Interviewer: What surface does this antibody Fv cover on its target, the UPF0102 protein DCR65_00525 from Gammaproteobacteria?

Designer: It covers a helix, the arginine-rich loops nearby, and a hydrophobic patch formed by a strand and neighbouring loops.

Interviewer: Here are the sequences, numbered sequentially along each chain rather than by an antibody scheme.

Target: MTRHVEPPAPPADQRHARGRAAEQAALTAAESAGFSLVARNYRCRRGEIDLILTDQGVLVFVEVRYRSHPAFGDGAASITATKRRRIIAAATHFLGTCYRRTLPPCRFDVVSVSPPNYRVDWIRNAFGLDF

Starting design: VH: QVQLVQSGAEVKKPGASVKVSCKASGYTFEDYFMHWVRQAPGQGLEWIGYISPYTGKTYYNQKFKNRVTMTRDTSTSTAYMELSRLRSEDTAVYYCARSDPGSLESLFAMDIWGQGTTLTVSS VL: DIQMTQSPSSLSASVGDRVTITCKASQSLSFMGLNLLNWYQQKPGKAPKLLIYAASTLQSGVPSRFSGSGSGTDFTLTISPVQAEDFATYYCQQGRSLPLTFGAGTKLELK

The two are predicted to dock like this:
Amino acid sequence: MTRHVEPPAPPADQRHARGRAAEQAALTAAESAGFSLVARNYRCRRGEIDLILTDQGVLVFVEVRYRSHPAFGDGAASITATKRRRIIAAATHFLGTCYRRTLPPCRFDVVSVSPPNYRVDWIRNAFGLDF
Amino acid sequence: QVQLVQSGAEVKKPGASVKVSCKASGYTFEDYFMHWVRQAPGQGLEWIGYISPYTGKTYYNQKFKNRVTMTRDTSTSTAYMELSRLRSEDTAVYYCARSDPGSLESLFAMDIWGQGTTLTVSS
Amino acid sequence: DIQMTQSPSSLSASVGDRVTITCKASQSLSFMGLNLLNWYQQKPGKAPKLLIYAASTLQSGVPSRFSGSGSGTDFTLTISPVQAEDFATYYCQQGRSLPLTFGAGTKLELK
Repeated sequence: MTRHVEPPAPPADQRHARGRAAEQAALTAAESAGFSLVARNYRCRRGEIDLILTDQGVLVFVEVRYRSHPAFGDGAASITATKRRRIIAAATHFLGTCYRRTLPPCRFDVVSVSPPNYRVDWIRNAFGLDF
Repeated sequence: QVQLVQSGAEVKKPGASVKVSCKASGYTFEDYFMHWVRQAPGQGLEWIGYISPYTGKTYYNQKFKNRVTMTRDTSTSTAYMELSRLRSEDTAVYYCARSDPGSLESLFAMDIWGQGTTLTVSS
Repeated sequence: DIQMTQSPSSLSASVGDRVTITCKASQSLSFMGLNLLNWYQQKPGKAPKLLIYAASTLQSGVPSRFSGSGSGTDFTLTISPVQAEDFATYYCQQGRSLPLTFGAGTKLELK
């Protein structure tokens, strides 16, 4: 009796390589646009953020998504309410832990990275504190 | 039930040090910031600083810089504040209080307080 | 540092009254559409109790007779109707900037 109900998952190193490449593509695009890197892969117990950048004094919290089949420009709309809450929690934890005096101006951006060649689609102010 | 239980009253002489404990129960200790706030007799509230129990990072009000150390023990869910080179004006009730960094609305709102620890510094 | 000024320093009221307490910050407390201003109640010999955070959000378990309003630098705590258990000292506190700072307090006394 053959067991062919579930195809094998892609190798873990292949998924990690695509994730790192997507994040690097987003960072390269950000640096070309004049942003500066603050942190990568910031984590706390309740959430995580892929990139933390500054853009002319504004602190930018970035979620990077790799989409193997790009939708027609709605990659930001696919972030679930649960994922947004986790991003906000990590951002809040970063602000409370890593900023010393006053809360700086902030925003939340989403970056979709898609074939071909890691095309970057950057959505500024993709969501707010109340979604 | 969520609570913070502090160590008992202390009497100290000027120049000594004191270490106050604050034991948390009923919640995940590492998820919340722990603040320390004092109140001199007949006076208002004065913020001393806070610690993130998750990272161990601290921020101290500059008024207390170089005299205060905040630490924690995650295995016992206990935060500590040590104040050195005590003066008579350090006589106060010392409170621990938590805040929830899970949202910006609650980041620095102290929603649960310990019962307070009375410190008397007398010559 | 952001200075917080409360007024009045004390007031007297009867059960059933509407009272207002004001708090003024030396700098705006606005941040990303929020106003980072908190209100606490403290009874003699007790720790402070959070009533309101983010200027107008009622803390869980706090009666709806407490409400907060205001934005920027000017904030108000309203108690309506005042109950016997409401005599206490009330503090505002800003969460916009470190160090965190409190107002000097407003003592509410029941007649």

Designer: The structures are all modelled, so read every effect on binding as a prediction, not a measurement.

Interviewer: Heavy Y50 hydrogen-bonds to the backbone of target G96, and light F31 rests on target L103 and P104. After heavy Y50A and light F31I, does binding go down?

Designer: Yes, predicted binding drops sharply, and no reliable complex emerges. Losing two aromatic rings and a hydrogen bond probably removes too much support, though neither swap can be blamed separately.

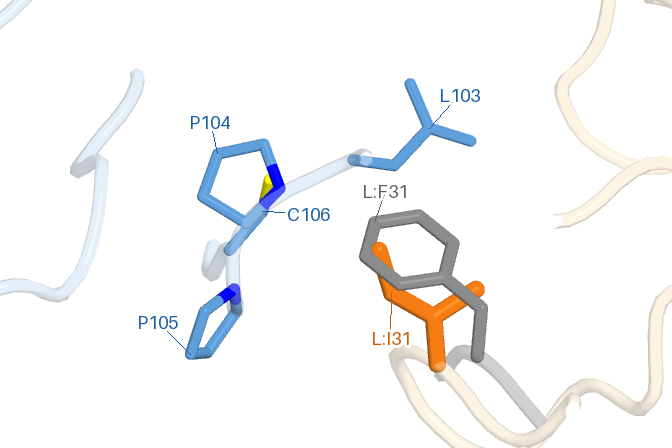
Light F31I beside target L103, P104 and C106, with the old side chain gray, the new one orange and the target's residues blue. Here and below, any dashes link polar atoms that lie close in one sampled model; the text goes by what most predictions agree on, which may be fewer bonds.

Interviewer: Light M32 lies against target C106, F108 and L129. Is light M32I worth pursuing?

Designer: No, it is predicted to bind far worse than the start. Isoleucine keeps target C106 and L129 but loses F108. Methionine's longer, flexible chain seems to reach where a branched one cannot.

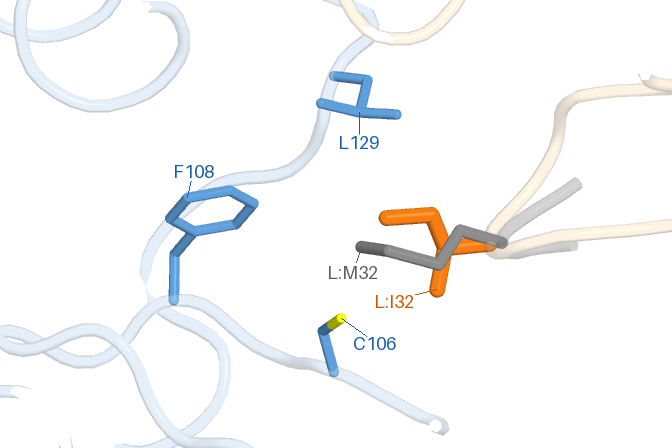
Light M32I with target C106, F108 and L129.

Interviewer: Heavy E30 only grazes target R45. What is the effect of heavy E30D?

Designer: Neutral, as modelled. The shorter aspartate makes no lasting contact, suggesting the glutamate contributes little. Heavy F33 and Y50 also lose some packing, at no evident cost.

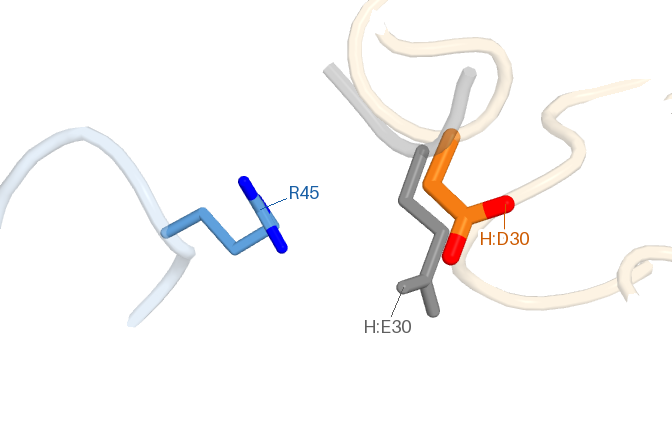
Heavy E30D near target R45.

Interviewer: Heavy F33 sits on target H93 and G96, while heavy S52 brushes target H93 and T97. Does binding fall with heavy F33H and S52N?

Designer: Yes, the predicted fall is large, and the binder's placement becomes uncertain. A more polar ring may cover the helix poorly, or asparagine may crowd it.

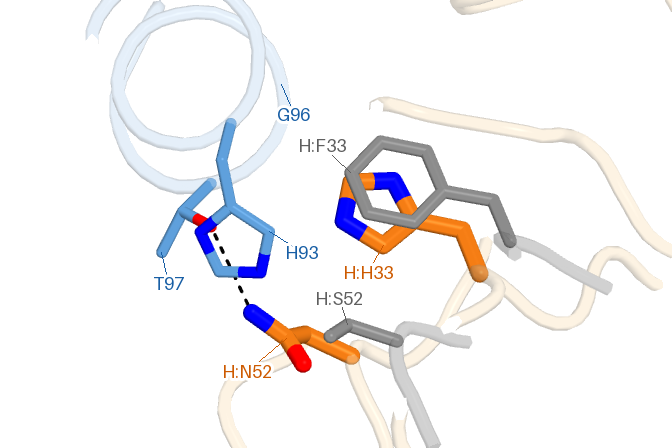
Heavy F33H and S52N with target H93, G96 and T97.

Interviewer: Heavy Y54 contacts target C44 and R45. Light R96 hydrogen-bonds to target T102 and the L103 backbone. Is heavy Y54W with light R96M worth pursuing?

Designer: Not for binding, which is predicted to stay about the same. Tryptophan keeps only target R45, and heavy Y50 loses its packing against target G96. Methionine lies against target L103 and bonds to it backbone to backbone, which may make the arginine dispensable.

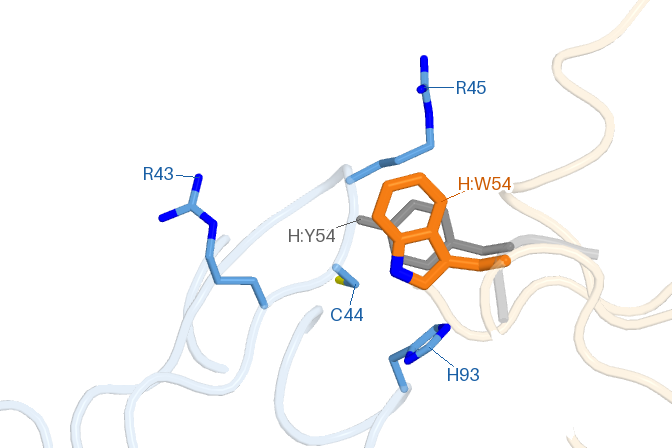
Heavy Y54W with target C44, R45 and H93.

Interviewer: Heavy Y59 skims target R100 and R101, and light M32 covers the hydrophobic patch. What is the effect of heavy Y59D with light M32L?

Designer: Negative, in the prediction. The aspartate gains a salt bridge to target R100, which also bonds to the heavy T58 backbone, but leucine retains only target C106. As with isoleucine, the lost hydrophobic contact is the likely cost.

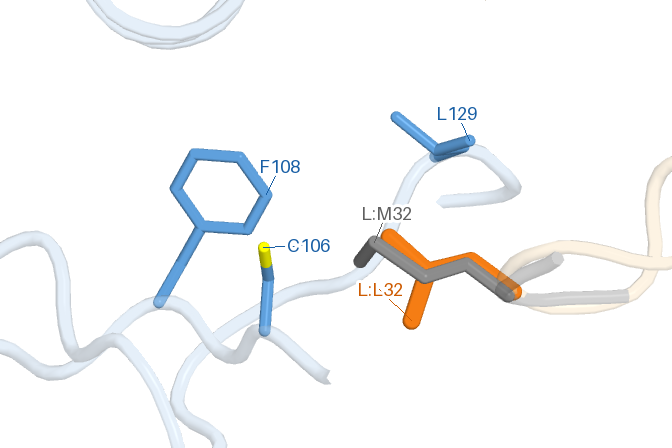
Light M32L with target C106, F108 and L129.

Interviewer: Heavy E30 is at the fringe, by target R45, and heavy L107 presses on target T92 and G96. Do heavy E30Y and L107T lower binding?

Designer: Yes, computed binding is much weaker, with no dependable arrangement to inspect. Threonine may be too small and polar for the helix face, but the added tyrosine could also contribute.

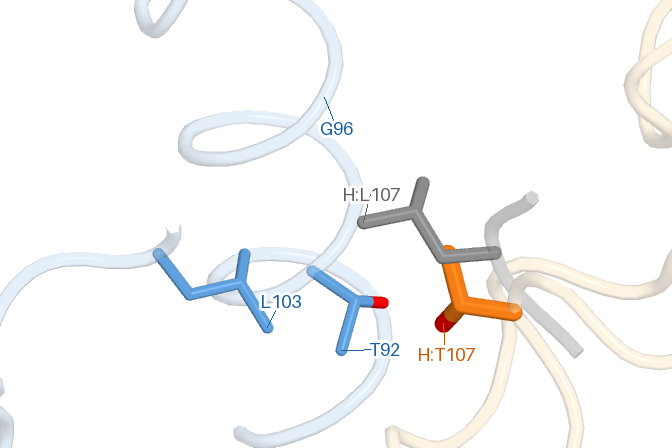
Heavy L107T with target T92, G96 and L103.

Interviewer: Heavy D31 forms a salt bridge with target R45, and its backbone bonds to target R46. Heavy L104 touches target T92 and L129. Is the heavy D31Y and L104Y mutant worth taking further?

Designer: No, it is expected to bind far worse, and its position on the target is unresolved. Losing the charge, forcing a larger ring into the leucine's space, or both could explain that.

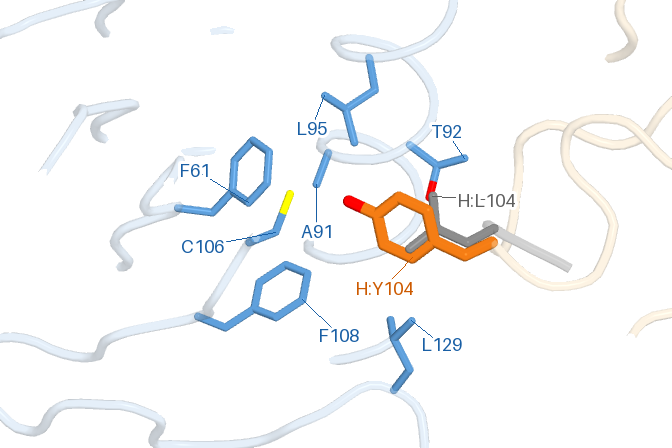
Heavy L104Y among target T92, L95, F108 and L129.

Interviewer: Heavy S52 lightly touches target H93 and T97, as heavy S103 does target T92. What do heavy S52D and S103D do for binding?

Designer: Positive, by prediction, so both carry forward into the best design so far. Heavy D52 gains a hydrogen bond to target H93, while heavy D103 still only grazes target T92. Heavy Y50, Y54 and P101 lose some packing. The new bond plausibly helps, though neither swap is tested alone.

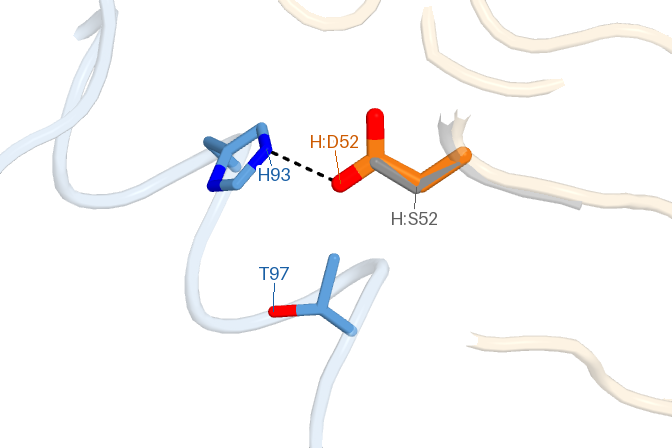
Heavy S52D with target H93 and T97.

Interviewer: On that design, heavy T28 just reaches target R45, which pairs with heavy D31. Does binding go down after heavy T28E and D31Q?

Designer: Yes, modelled binding goes down. Heavy E28 forms a salt bridge with target R45, and heavy Q31 touches that arginine and hydrogen-bonds to target R46. Relocating the charge apparently fails to replace the original pairing.

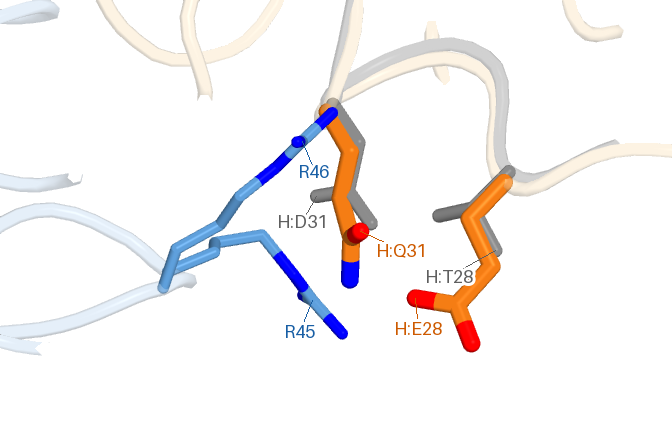
Heavy T28E and D31Q with target R45 and R46.

Interviewer: Is heavy D31Q alone worth pursuing, at that same contact with target R45 and R46?

Designer: No, it is predicted to bind worse. The backbone bond to target R46 survives, but the salt bridge goes. This single swap points to the negative charge as what matters.

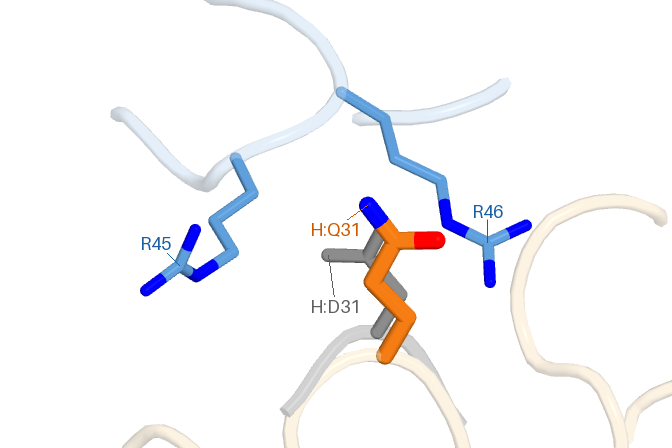
Heavy D31Q with target R45 and R46.

Interviewer: Heavy D31 and D100 form salt bridges with target R45 and R46, respectively. What is the effect of heavy D31Y with D100E?

Designer: Strongly negative, as computed. Tyrosine hydrogen-bonds to target R45, glutamate keeps the bridge to target R46, and light F31 picks up target L95. Losing the charge at heavy position 31 probably hurts again, and the longer glutamate may add strain.

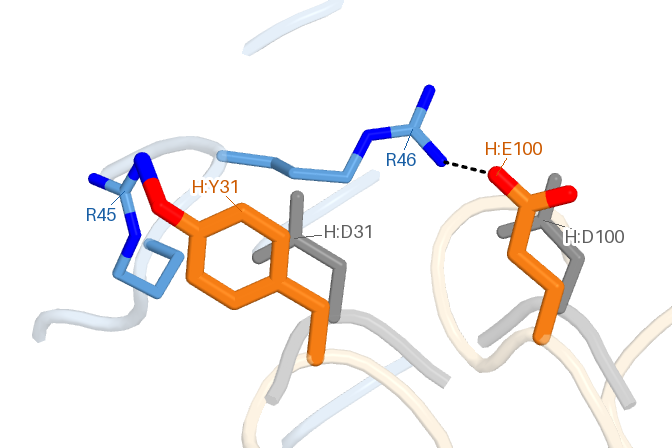
Heavy D31Y and D100E with target R45 and R46.

Interviewer: Light L98 leans on target R101, and their backbones share a hydrogen bond. After light L98R, does binding go down?

Designer: No, predicted binding goes up instead, and the swap joins the best design so far. Arginine bonds to the backbone of target L95, G96, Y99 and R101, although light S97 loses its bond to target R101. Carbonyls exposed at the end of a helix suit a positive hydrogen-bond donor, which likely explains the gain.

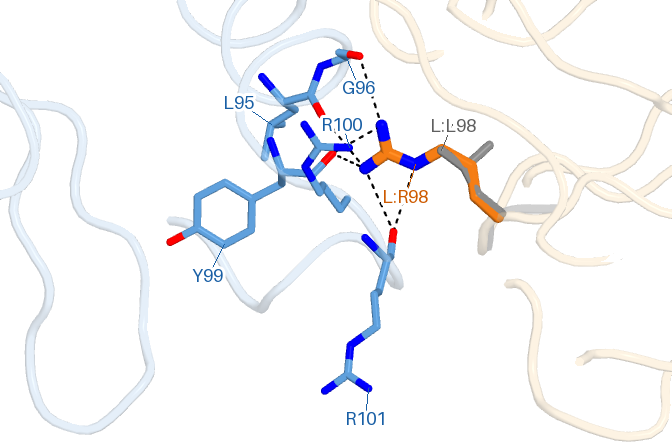
Light L98R with target L95, G96, Y99 and R101.

Interviewer: Heavy G102 sits loosely by target R46, A89 and T92, and light R96 now rests on target L103 and bonds to its backbone. Is heavy G102A with light R96M worth keeping?

Designer: Not for binding, which is essentially unchanged in the model. Alanine makes only glancing contacts, and heavy D52 eases off target T97. Methionine touches target T102 and keeps the bond between backbones, which needs no particular side chain.

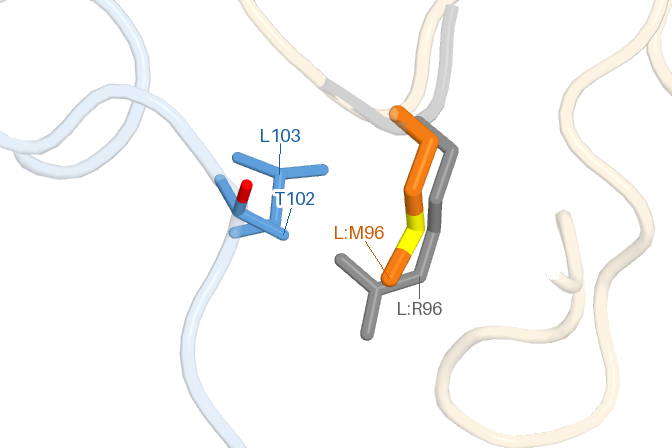
Light R96M with target T102 and L103.

Interviewer: Heavy D52 bonds to target H93 and touches T97, while heavy P101 skims target R46, A89, T92 and H93. What is the effect of heavy D52S with P101L?

Designer: Negative, as predicted. Leucine gains packing and a backbone bond with target H93, and heavy D31 and Y54 add contacts, but serine loses the aspartate's hydrogen bond. That fits a useful role for heavy D52, though leucine's bulk could also hurt.

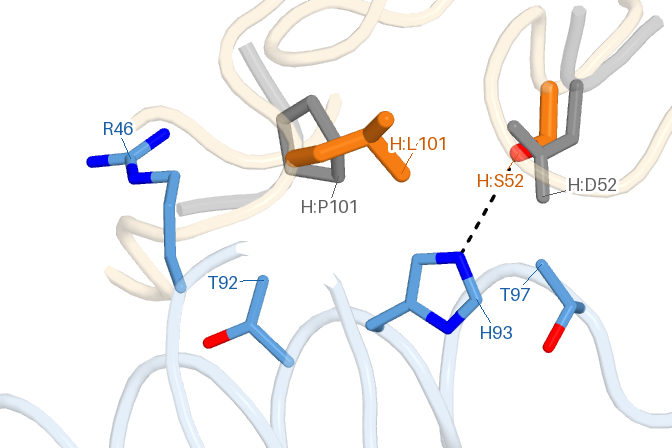
Heavy P101L and D52S with target R46, T92, H93 and T97.

Interviewer: Starting again with heavy P101 loosely against the helix and light R96 on target L103, does binding fall after heavy P101S and light R96M?

Designer: No, it is predicted to rise, and both swaps are kept. Heavy S101 bonds backbone to backbone with target H93. Light M96 does so with target L103 and lies against T102 and L103. Heavy D31 gains a salt bridge to target R46, and heavy Y54 regains target C44. Since the other light R96M mutants stay level, replacing proline is the likelier cause, perhaps by freeing the loop, but it is not isolated.

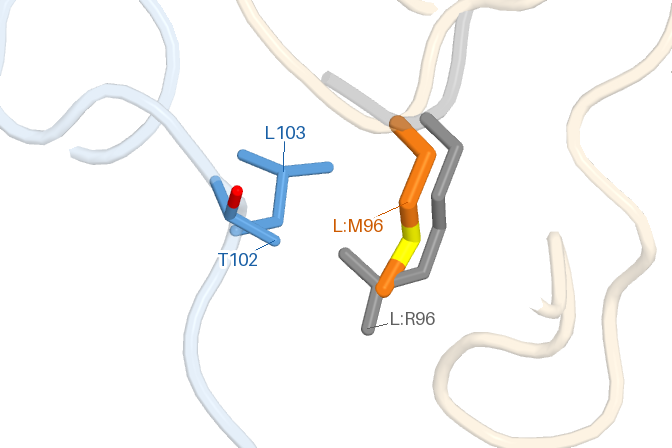
Light R96M beside target T102 and L103.

Interviewer: Which design is best overall?

Designer: The one carrying heavy S52D, P101S and S103D with light R96M and L98R. It is predicted to bind far better than the start, with a confidently modelled interface.

Final design: VH: QVQLVQSGAEVKKPGASVKVSCKASGYTFEDYFMHWVRQAPGQGLEWIGYIDPYTGKTYYNQKFKNRVTMTRDTSTSTAYMELSRLRSEDTAVYYCARSDSGDLESLFAMDIWGQGTTLTVSS VL: DIQMTQSPSSLSASVGDRVTITCKASQSLSFMGLNLLNWYQQKPGKAPKLLIYAASTLQSGVPSRFSGSGSGTDFTLTISPVQAEDFATYYCQQGMSRPLTFGAGTKLELK

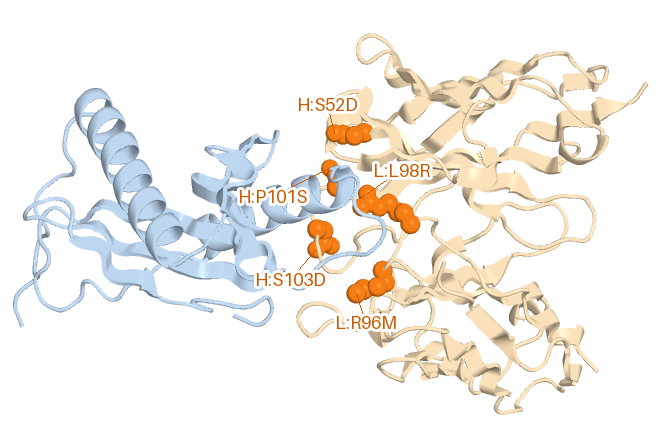
The whole final complex, with the target pale blue, the binder pale orange and side chains that differ from the start as orange spheres.

Interviewer: What does this target want from a binder?

Designer: The predictions favor aspartates at heavy 31 and 100 facing target R45 and R46, another at heavy 52 for target H93, and arginine at light 98 for the backbone at the helix's end. Serine appears to suit heavy 101, while light 96 accepts arginine or methionine. The hydrophobic patch favors a long, unbranched methionine at light 32.

They also favor keeping the aromatics at heavy 33, heavy 50 and light 31 and the leucines at heavy 104 and 107, though that evidence comes from paired swaps. They argue against neutralizing heavy D31, branching light 32, or giving up an established contact for a new salt bridge at the rim.